User: What surface does this nanobody cover on its target, a bacterial thioredoxin-like fold domain-containing protein?

Target: MEITLQYFDGCPNWQTVERRLTELISGRPDLTSKRELVATAEQAERIGFRGSPSILVDGVDPFADPNVPVGLACRVYATPAGPAGAPTTPQLREVVLGDA

Starting nanobody: EVQLVESGGGVVQPGGSLRLSCAASGFTISSYDMYWYRQAAGIERELIAAIMTDGSTNYVDSVKGRFTISRDNSENTMYLQMNSLRAEDTGLYYCARPEGRGYGGYYRADDYLSWGQGTLVTVSS

Predicted structure:
């Protein structure tokens, strides 16, 4: 299973997601992660990037919401505490580790 | 009523330091991800630093290593320590909080944030 963290440099919340993912996959050789920089608005449109940070699990965004615009911007996630710049650790754990 | 009041801005020489404050009222600052933005003339506001509810901090590359975001929960106040200031750091600095508990779906931060009035930082020799 490969986890891709897509990010835009102007929105630093990907750093929180990267730290959380690193901890979640620690000691799991079956899980790998990588970062993918989205540098331009054209690239964002081409790949359907809905803002930084975006998380892909084997190429699929488990937080996909068609109402979130494609673009080179900060992404907002729905969390139990309200709108936030990153998924919570429990939200990430559910999509990465699953309830298999 | 949610209020955010920025202070601490001023005129400083390149290489100097300033400490900005964001006094919050109407909510508990530690319950929200909190942000600092800045706006140079003719440019949209840019996110520069975040402090998450768990205390972790994030910075854009242009300020990383020079700026430190922090909060004092007993004073319900967030801070931005700005060191090694450069001319390009000149601008109006805002603190911001996410709005409410709802999910709103926009990628633009403006649609989900309560803002302060801003505090002006001028870096000139």

Model: It covers a helical stretch of the target, from Pro12 to Arg20, and neighbouring loops. Numbering runs sequentially along each chain, without an antibody scheme. Every structure and binding effect here is computed, not measured.

User: In the binder, CDR1 Tyr35 grazes target Asn13 and Gly85, while CDR2 Asn58 rests against target Pro12 and Gln15 and hydrogen-bonds to Asn13 and Thr16. What's the predicted binding outcome of Y35N/N58L?

Model: A reduction, with no reliable pose. Leucine cannot make asparagine's side-chain hydrogen bonds, though either substitution could be responsible.

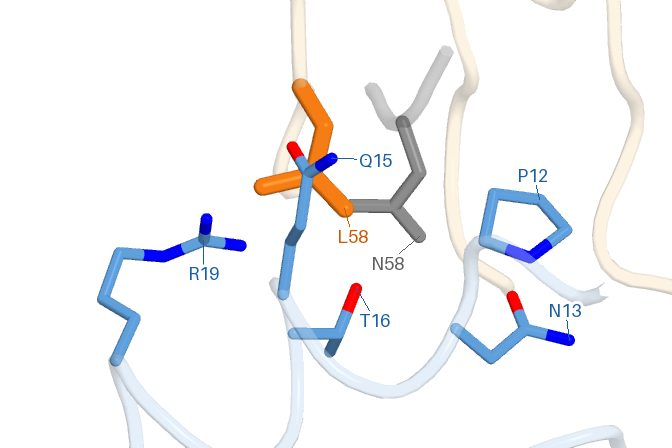
N58L beside target Pro12, Asn13, Gln15 and Thr16, with the old side chain gray, the new orange and target residues blue. Throughout, dashed lines are the polar contacts of just the one model drawn; the discussion ignores those that don't recur across predictions.

User: D54P/N58L/G105A replaces Asn58, CDR2 Asp54, which salt-bridges target Arg20, and CDR3 Gly105, which brushes target Val68. Does this design or the start bind more tightly in the predictions?

Model: The start does. The variant's placement is uncertain, but proline cannot keep the salt bridge and may strain CDR2.

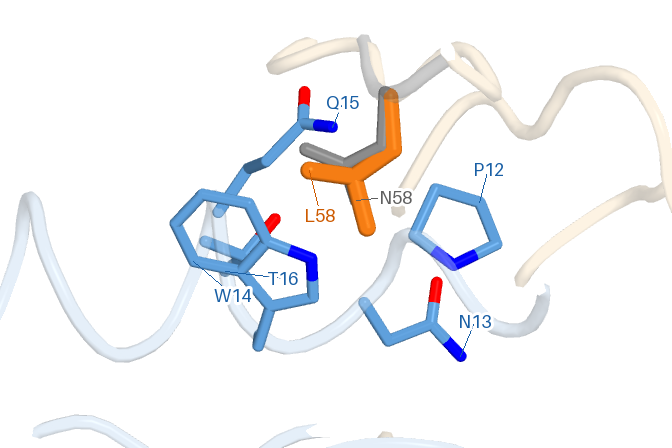
N58L overlaid on the earlier pose, near target Pro12 through Thr16.

User: CDR1 Asp33 lightly touches target Ala84 and Gly85, and CDR3 Tyr107 skims target Ala73 and Cys74. Is D33L/Y107G predicted to make the binder stickier?

Model: No, less sticky, and no clear pose emerges. Losing a polar group or loosening CDR3 with glycine might contribute.

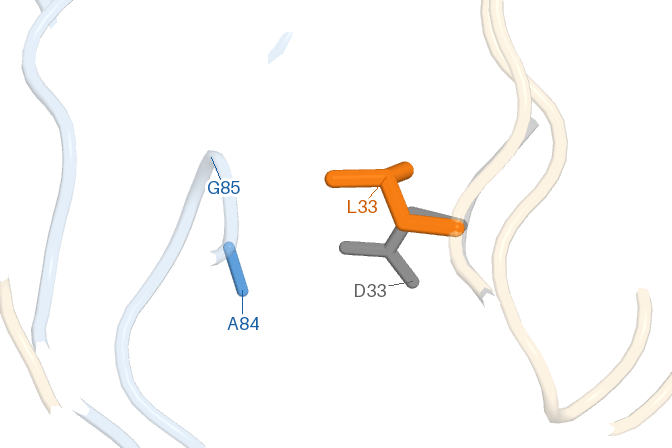
D33L overlaid on the earlier pose, near target Ala84 and Gly85.

User: N58E/Y106T changes the helix-facing Asn58 and CDR3 Tyr106, which grazes target Pro69 and Val76. What happens to binding?

Model: A predicted reduction, so the start remains the current lead. The geometry is unresolved, though glutamate may be too long for this spot.

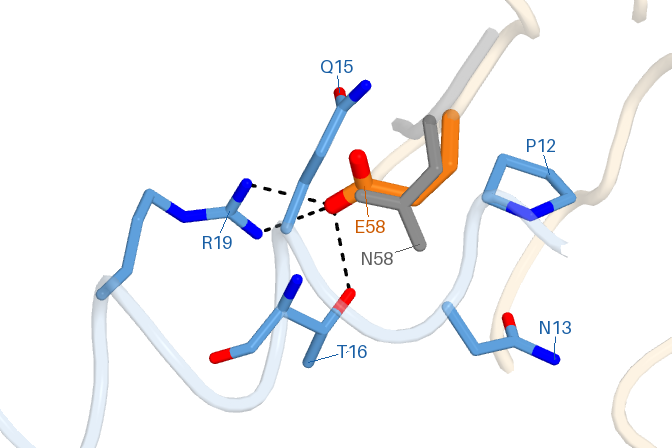
N58E near target Pro12, Asn13, Gln15 and Thr16.

User: P98L/D110E changes two CDR3 residues with no consistent target contact. Which is modelled to bind more tightly, this design or the current lead?

Model: P98L/D110E, by far, and it becomes the current lead. Leu98 nestles against target Val76, Pro83 and Ala84, while Glu110 only brushes target Ala73. Covering that nonpolar patch plausibly helps, although neither substitution is tested alone.

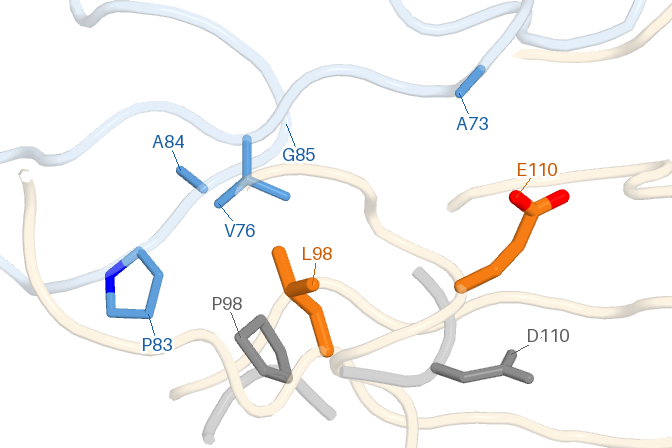
P98L/D110E with target Ala73, Val76, Pro83 and Ala84.

User: Binder Asp54 pairs with target Arg20, and CDR3 Ala109 lies against target Cys74, their backbones hydrogen-bonded. Does D54E/A109L make the binder stickier?

Model: Yes, it is predicted to be stickier, and both substitutions carry forward. Glu54 and Leu109 keep the same interactions, so the contacts don't explain the gain.

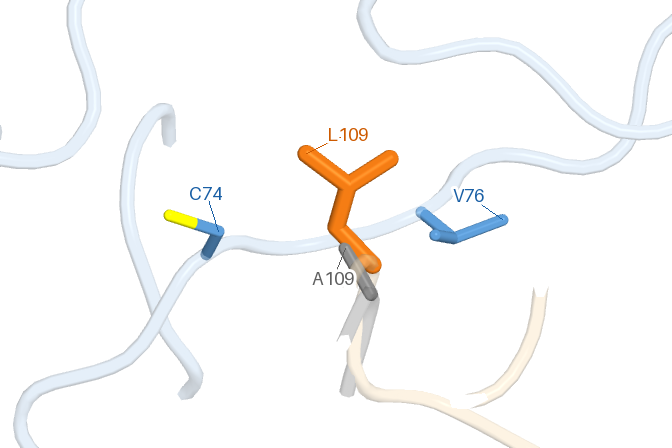
A109L beside target Cys74 and Val76.

User: Binder Asn58 now hydrogen-bonds to target Asn13, Thr16 and Arg19, and CDR3 Arg101 skims target Pro83. What's the outcome of N58V/R101Y?

Model: No meaningful shift in predicted binding, so the current lead stays. Val58 still meets target Pro12 and Gln15, without the hydrogen bonds, and Tyr101 remains peripheral. Binder Asp33 loses a hydrogen bond to target Gly85, and binder Met52 leaves target Asn13. Valine's nonpolar packing, or the tyrosine, may compensate.

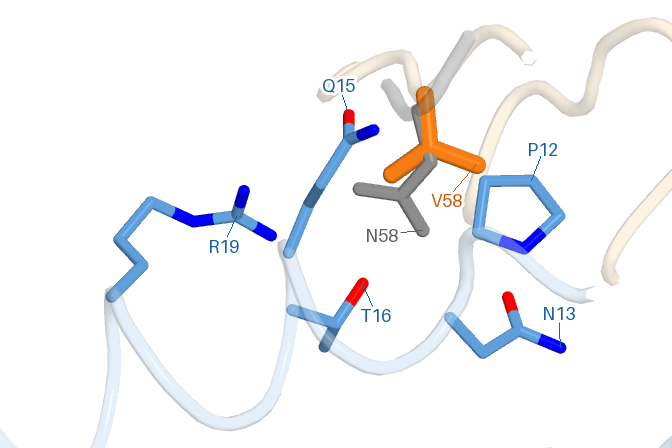
N58V near target Pro12, Asn13, Gln15, Thr16 and Arg19.

User: N58D/R101W replaces the same two residues. Compared with the current lead, which has the tighter predicted binding?

Model: The current lead, by a wide margin. Asp58 keeps the packing, bonds to target Asn13 and Thr16, and salt-bridges Arg19, while Trp101 grazes target Gly82 and Pro83. Binder Lys64 gains a hydrogen bond to target Gln15, and binder Tyr107 leaves target Val68. These contacts don't account for such a drop.

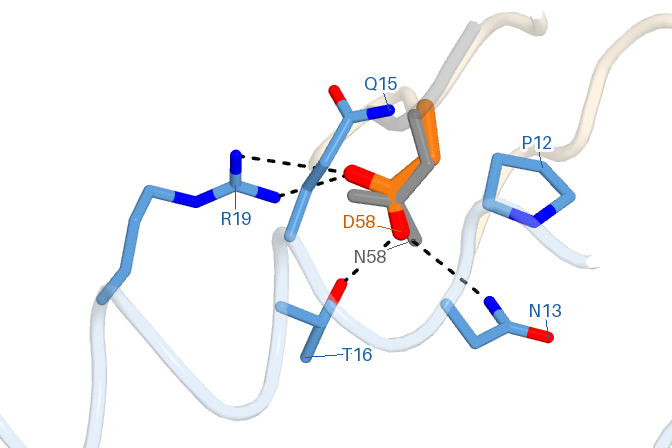
N58D near target Asn13, Thr16 and Arg19.

User: CDR2 Thr57 brushes target Gln15 and Arg19, and CDR3 Glu99 brushes target Pro83. Is T57W/E99T expected to be stickier?

Model: No, less sticky. Both new residues stay marginal, while binder Asp33 and Met52 lose their respective contacts with target Gly85 and Asn13. The neutral N58V/R101Y shares those losses, so the cause is unclear.

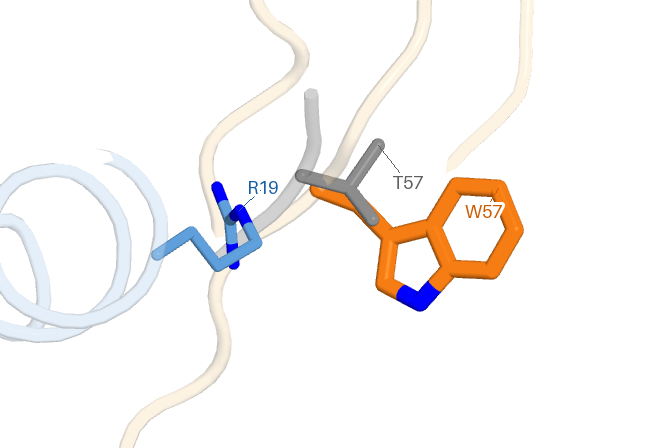
T57W beside target Arg19.

User: N58S/Y59E alters the helix-binding Asn58 and its neighbour Tyr59, whose backbone hydrogen-bonds to target Gln15. How does binding fare?

Model: A large reduction is predicted. Glu59 keeps the backbone bond, and Ser58 keeps the packing but no hydrogen bonds. Binder Met52 leaves target Asn13, while binder Tyr103 settles against target Ala78. Serine may lack valine's compensating bulk, or the added charge may hurt.

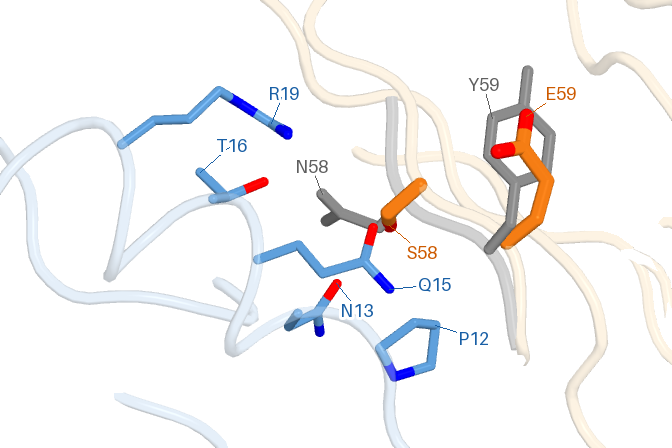
N58S/Y59E near target Pro12, Asn13, Gln15 and Thr16.

User: Binder Asp33 hydrogen-bonds to target Gly85's backbone, and CDR3 Tyr103 has no stable contact. Which should bind more tightly, D33I/Y103D or the current lead?

Model: The predictions strongly favor the current lead. The variant cannot be placed reliably, but isoleucine's inability to accept that hydrogen bond may matter.

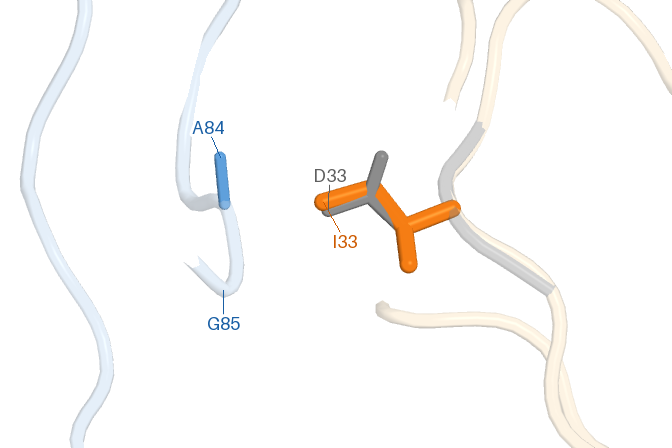
D33I overlaid on the earlier pose, near target Ala84 and Gly85.

User: N58S/R108K changes Asn58 at the helix and CDR3 Arg108, which leans on target Ala73. Is it stickier?

Model: No, it is computed to be far less sticky. Ser58 retains its packing and hydrogen-bonds to target Thr16 and Pro12's backbone. Lys108 only skims target Cys74 and Val76, and binder Val60 leaves target Asp9. The lost packing may outweigh serine's bonds.

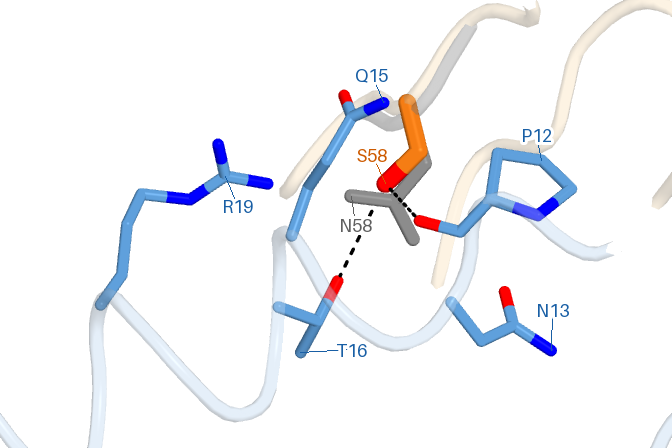
N58S near target Pro12, Gln15 and Thr16.

User: N58Q/R108K/L109P changes those two again, plus binder Leu109, backbone-bonded to target Cys74. What's the predicted outcome?

Model: A large reduction, without a trustworthy pose. Proline lacks a backbone amide hydrogen and restricts the loop, so it could disrupt that pairing, though the other substitutions may contribute.

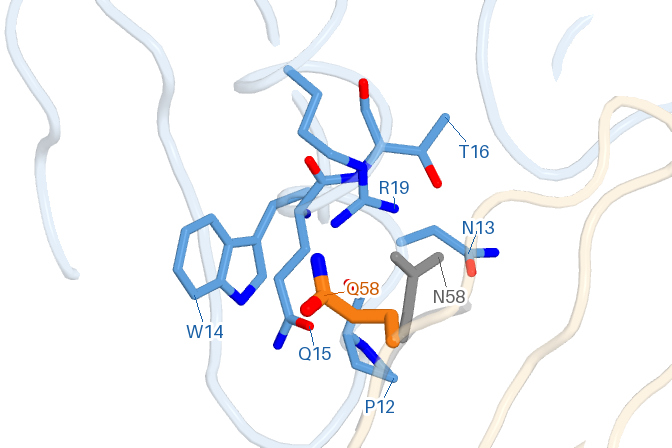
N58Q overlaid on the earlier pose, near target Pro12 through Thr16 and Arg19.

User: Binder Glu54 pairs with target Arg20, Leu109 with target Cys74, and CDR3 Tyr112 covers target Val76 and Pro83. Between E54D/L109M/Y112S and the current lead, which binds more tightly?

Model: The variant is predicted to, and becomes the current lead. Asp54 keeps the salt bridge, Met109 keeps both interactions with target Cys74 and adds Val76, and Ser112 makes no lasting contact. Flexible methionine may take over surface that tyrosine vacates, but their effects aren't separated.

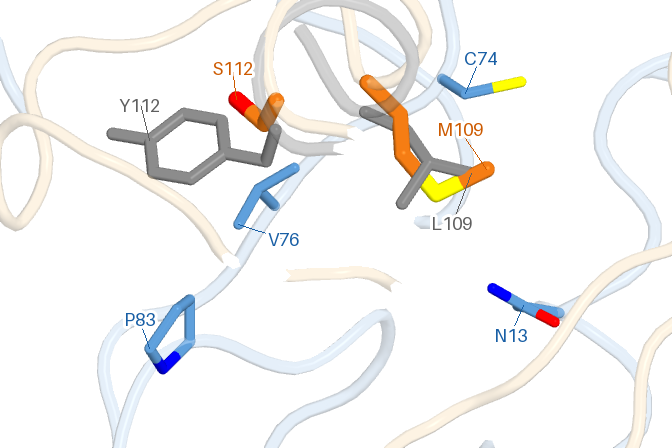
L109M/Y112S with target Asn13, Cys74, Val76 and Pro83.

User: Binder Asp33 still bonds to target Gly85, and CDR2 Met52 lies against target Asn13 and Gly85. Does D33V/M52V increase modelled stickiness?

Model: No, it falls sharply. Val33 disengages, and Val52 merely grazes target Thr16 and Arg19. Binder Asn58 loses its hydrogen bond to target Asn13, though binder Ser56 gains one to target Arg19. Valine probably replaces neither aspartate's polarity nor methionine's reach.

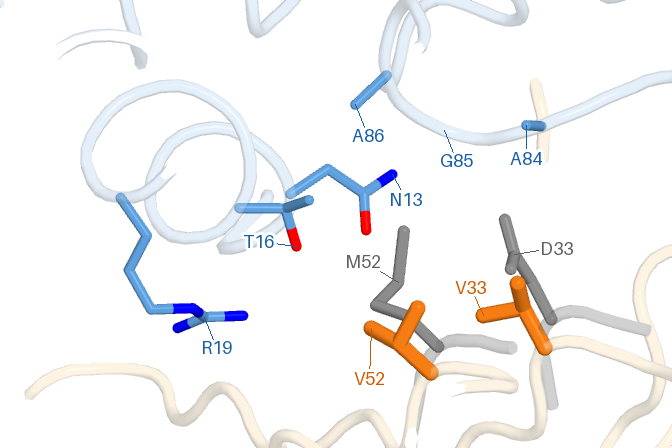
D33V/M52V with target Asn13, Thr16, Arg19 and Gly85.

User: Binder Asp33, Tyr35 and Ser56 hydrogen-bond to target Gly85, Asn13 and Thr16, respectively. What does D33Q/Y35P/S56R do to binding?

Model: It greatly reduces predicted binding and leaves the pose uncertain. All three bonds are at risk, and proline may distort the binder's fold.

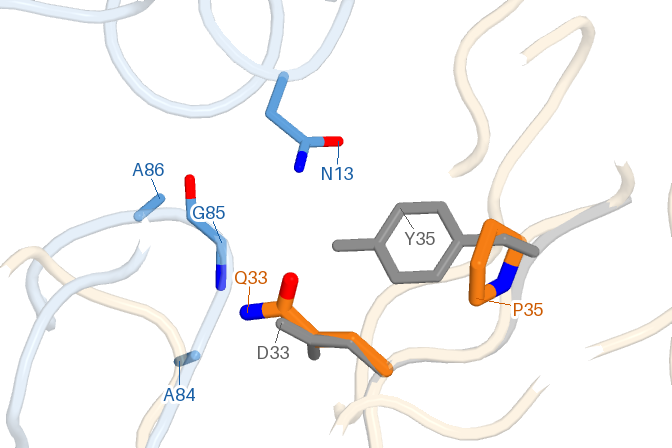
D33Q/Y35P overlaid on the earlier pose, near target Asn13 and Ala84 through Ala86.

User: D33L/G104N replaces that same aspartate and CDR3 Gly104, which skims target Ala78. Which is the tighter predicted binder, this or the current lead?

Model: The current lead, by a long way. No dependable pose emerges, but the result fits the other Asp33 replacements, suggesting that its short, polar side chain matters.

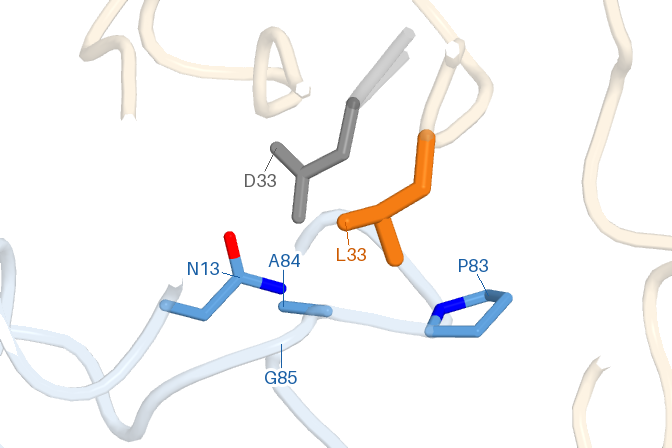
D33L near target Asn13, Pro83, Ala84 and Gly85.

User: Binder Asn58 sits against target Pro12 and Gln15 and bonds to Asn13 and Thr16, while binder Glu99 brushes target Pro83. Is N58M/E99H predicted to be stickier?

Model: No, far less sticky, with its placement unresolved. Methionine gives up the hydrogen bonds and may fit less neatly than compact valine.

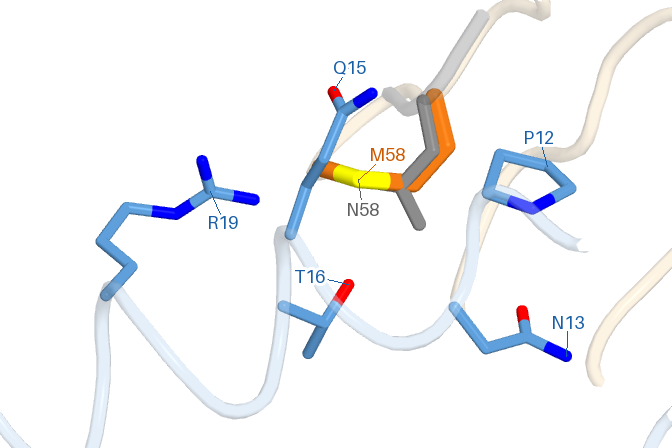
N58M near target Pro12, Asn13, Gln15 and Thr16.

User: Which design ranks best overall?

Model: The one made by E54D/L109M/Y112S. It differs from the start by P98L/A109M/D110E/Y112S and is predicted to bind far better.

Its sequence: EVQLVESGGGVVQPGGSLRLSCAASGFTISSYDMYWYRQAAGIERELIAAIMTDGSTNYVDSVKGRFTISRDNSENTMYLQMNSLRAEDTGLYYCARLEGRGYGGYYRMEDSLSWGQGTLVTVSS

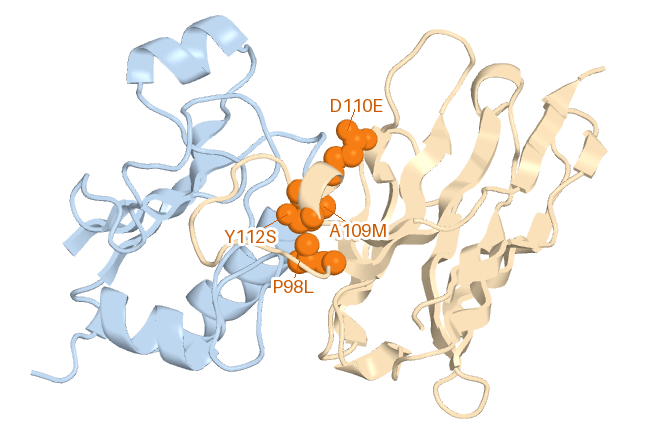
The final complex, target pale blue and binder pale orange, with side chains that differ from the start as orange spheres.

User: What does this target want from a binder?

Model: At the target's loops, the predictions favor nonpolar CDR3 side chains: Leu98 against target Val76, Pro83 and Ala84, and Met109 against target Cys74 and Val76, with its backbone bond intact. Binder Tyr103 and Tyr107 add packing on target Ala78 and Pro69, and a short acceptor, Asp33, suits target Gly85's backbone.

At the helix, they favor mostly polar partners: binder Tyr35, Ser56 and Asn58 around target Asn13 and Thr16, and either acidic residue at binder position 54 opposite target Arg20. Binder Met52 spans target Asn13 and Gly85, while framework Leu47 and Val60 cover target Pro12.

They disfavor replacing binder Asp33, shortening Met52, or putting proline at 35, 54 or 109. Among designs replacing Asn58, only the valine one holds level. Because every design combines substitutions, these single-position preferences remain inferences.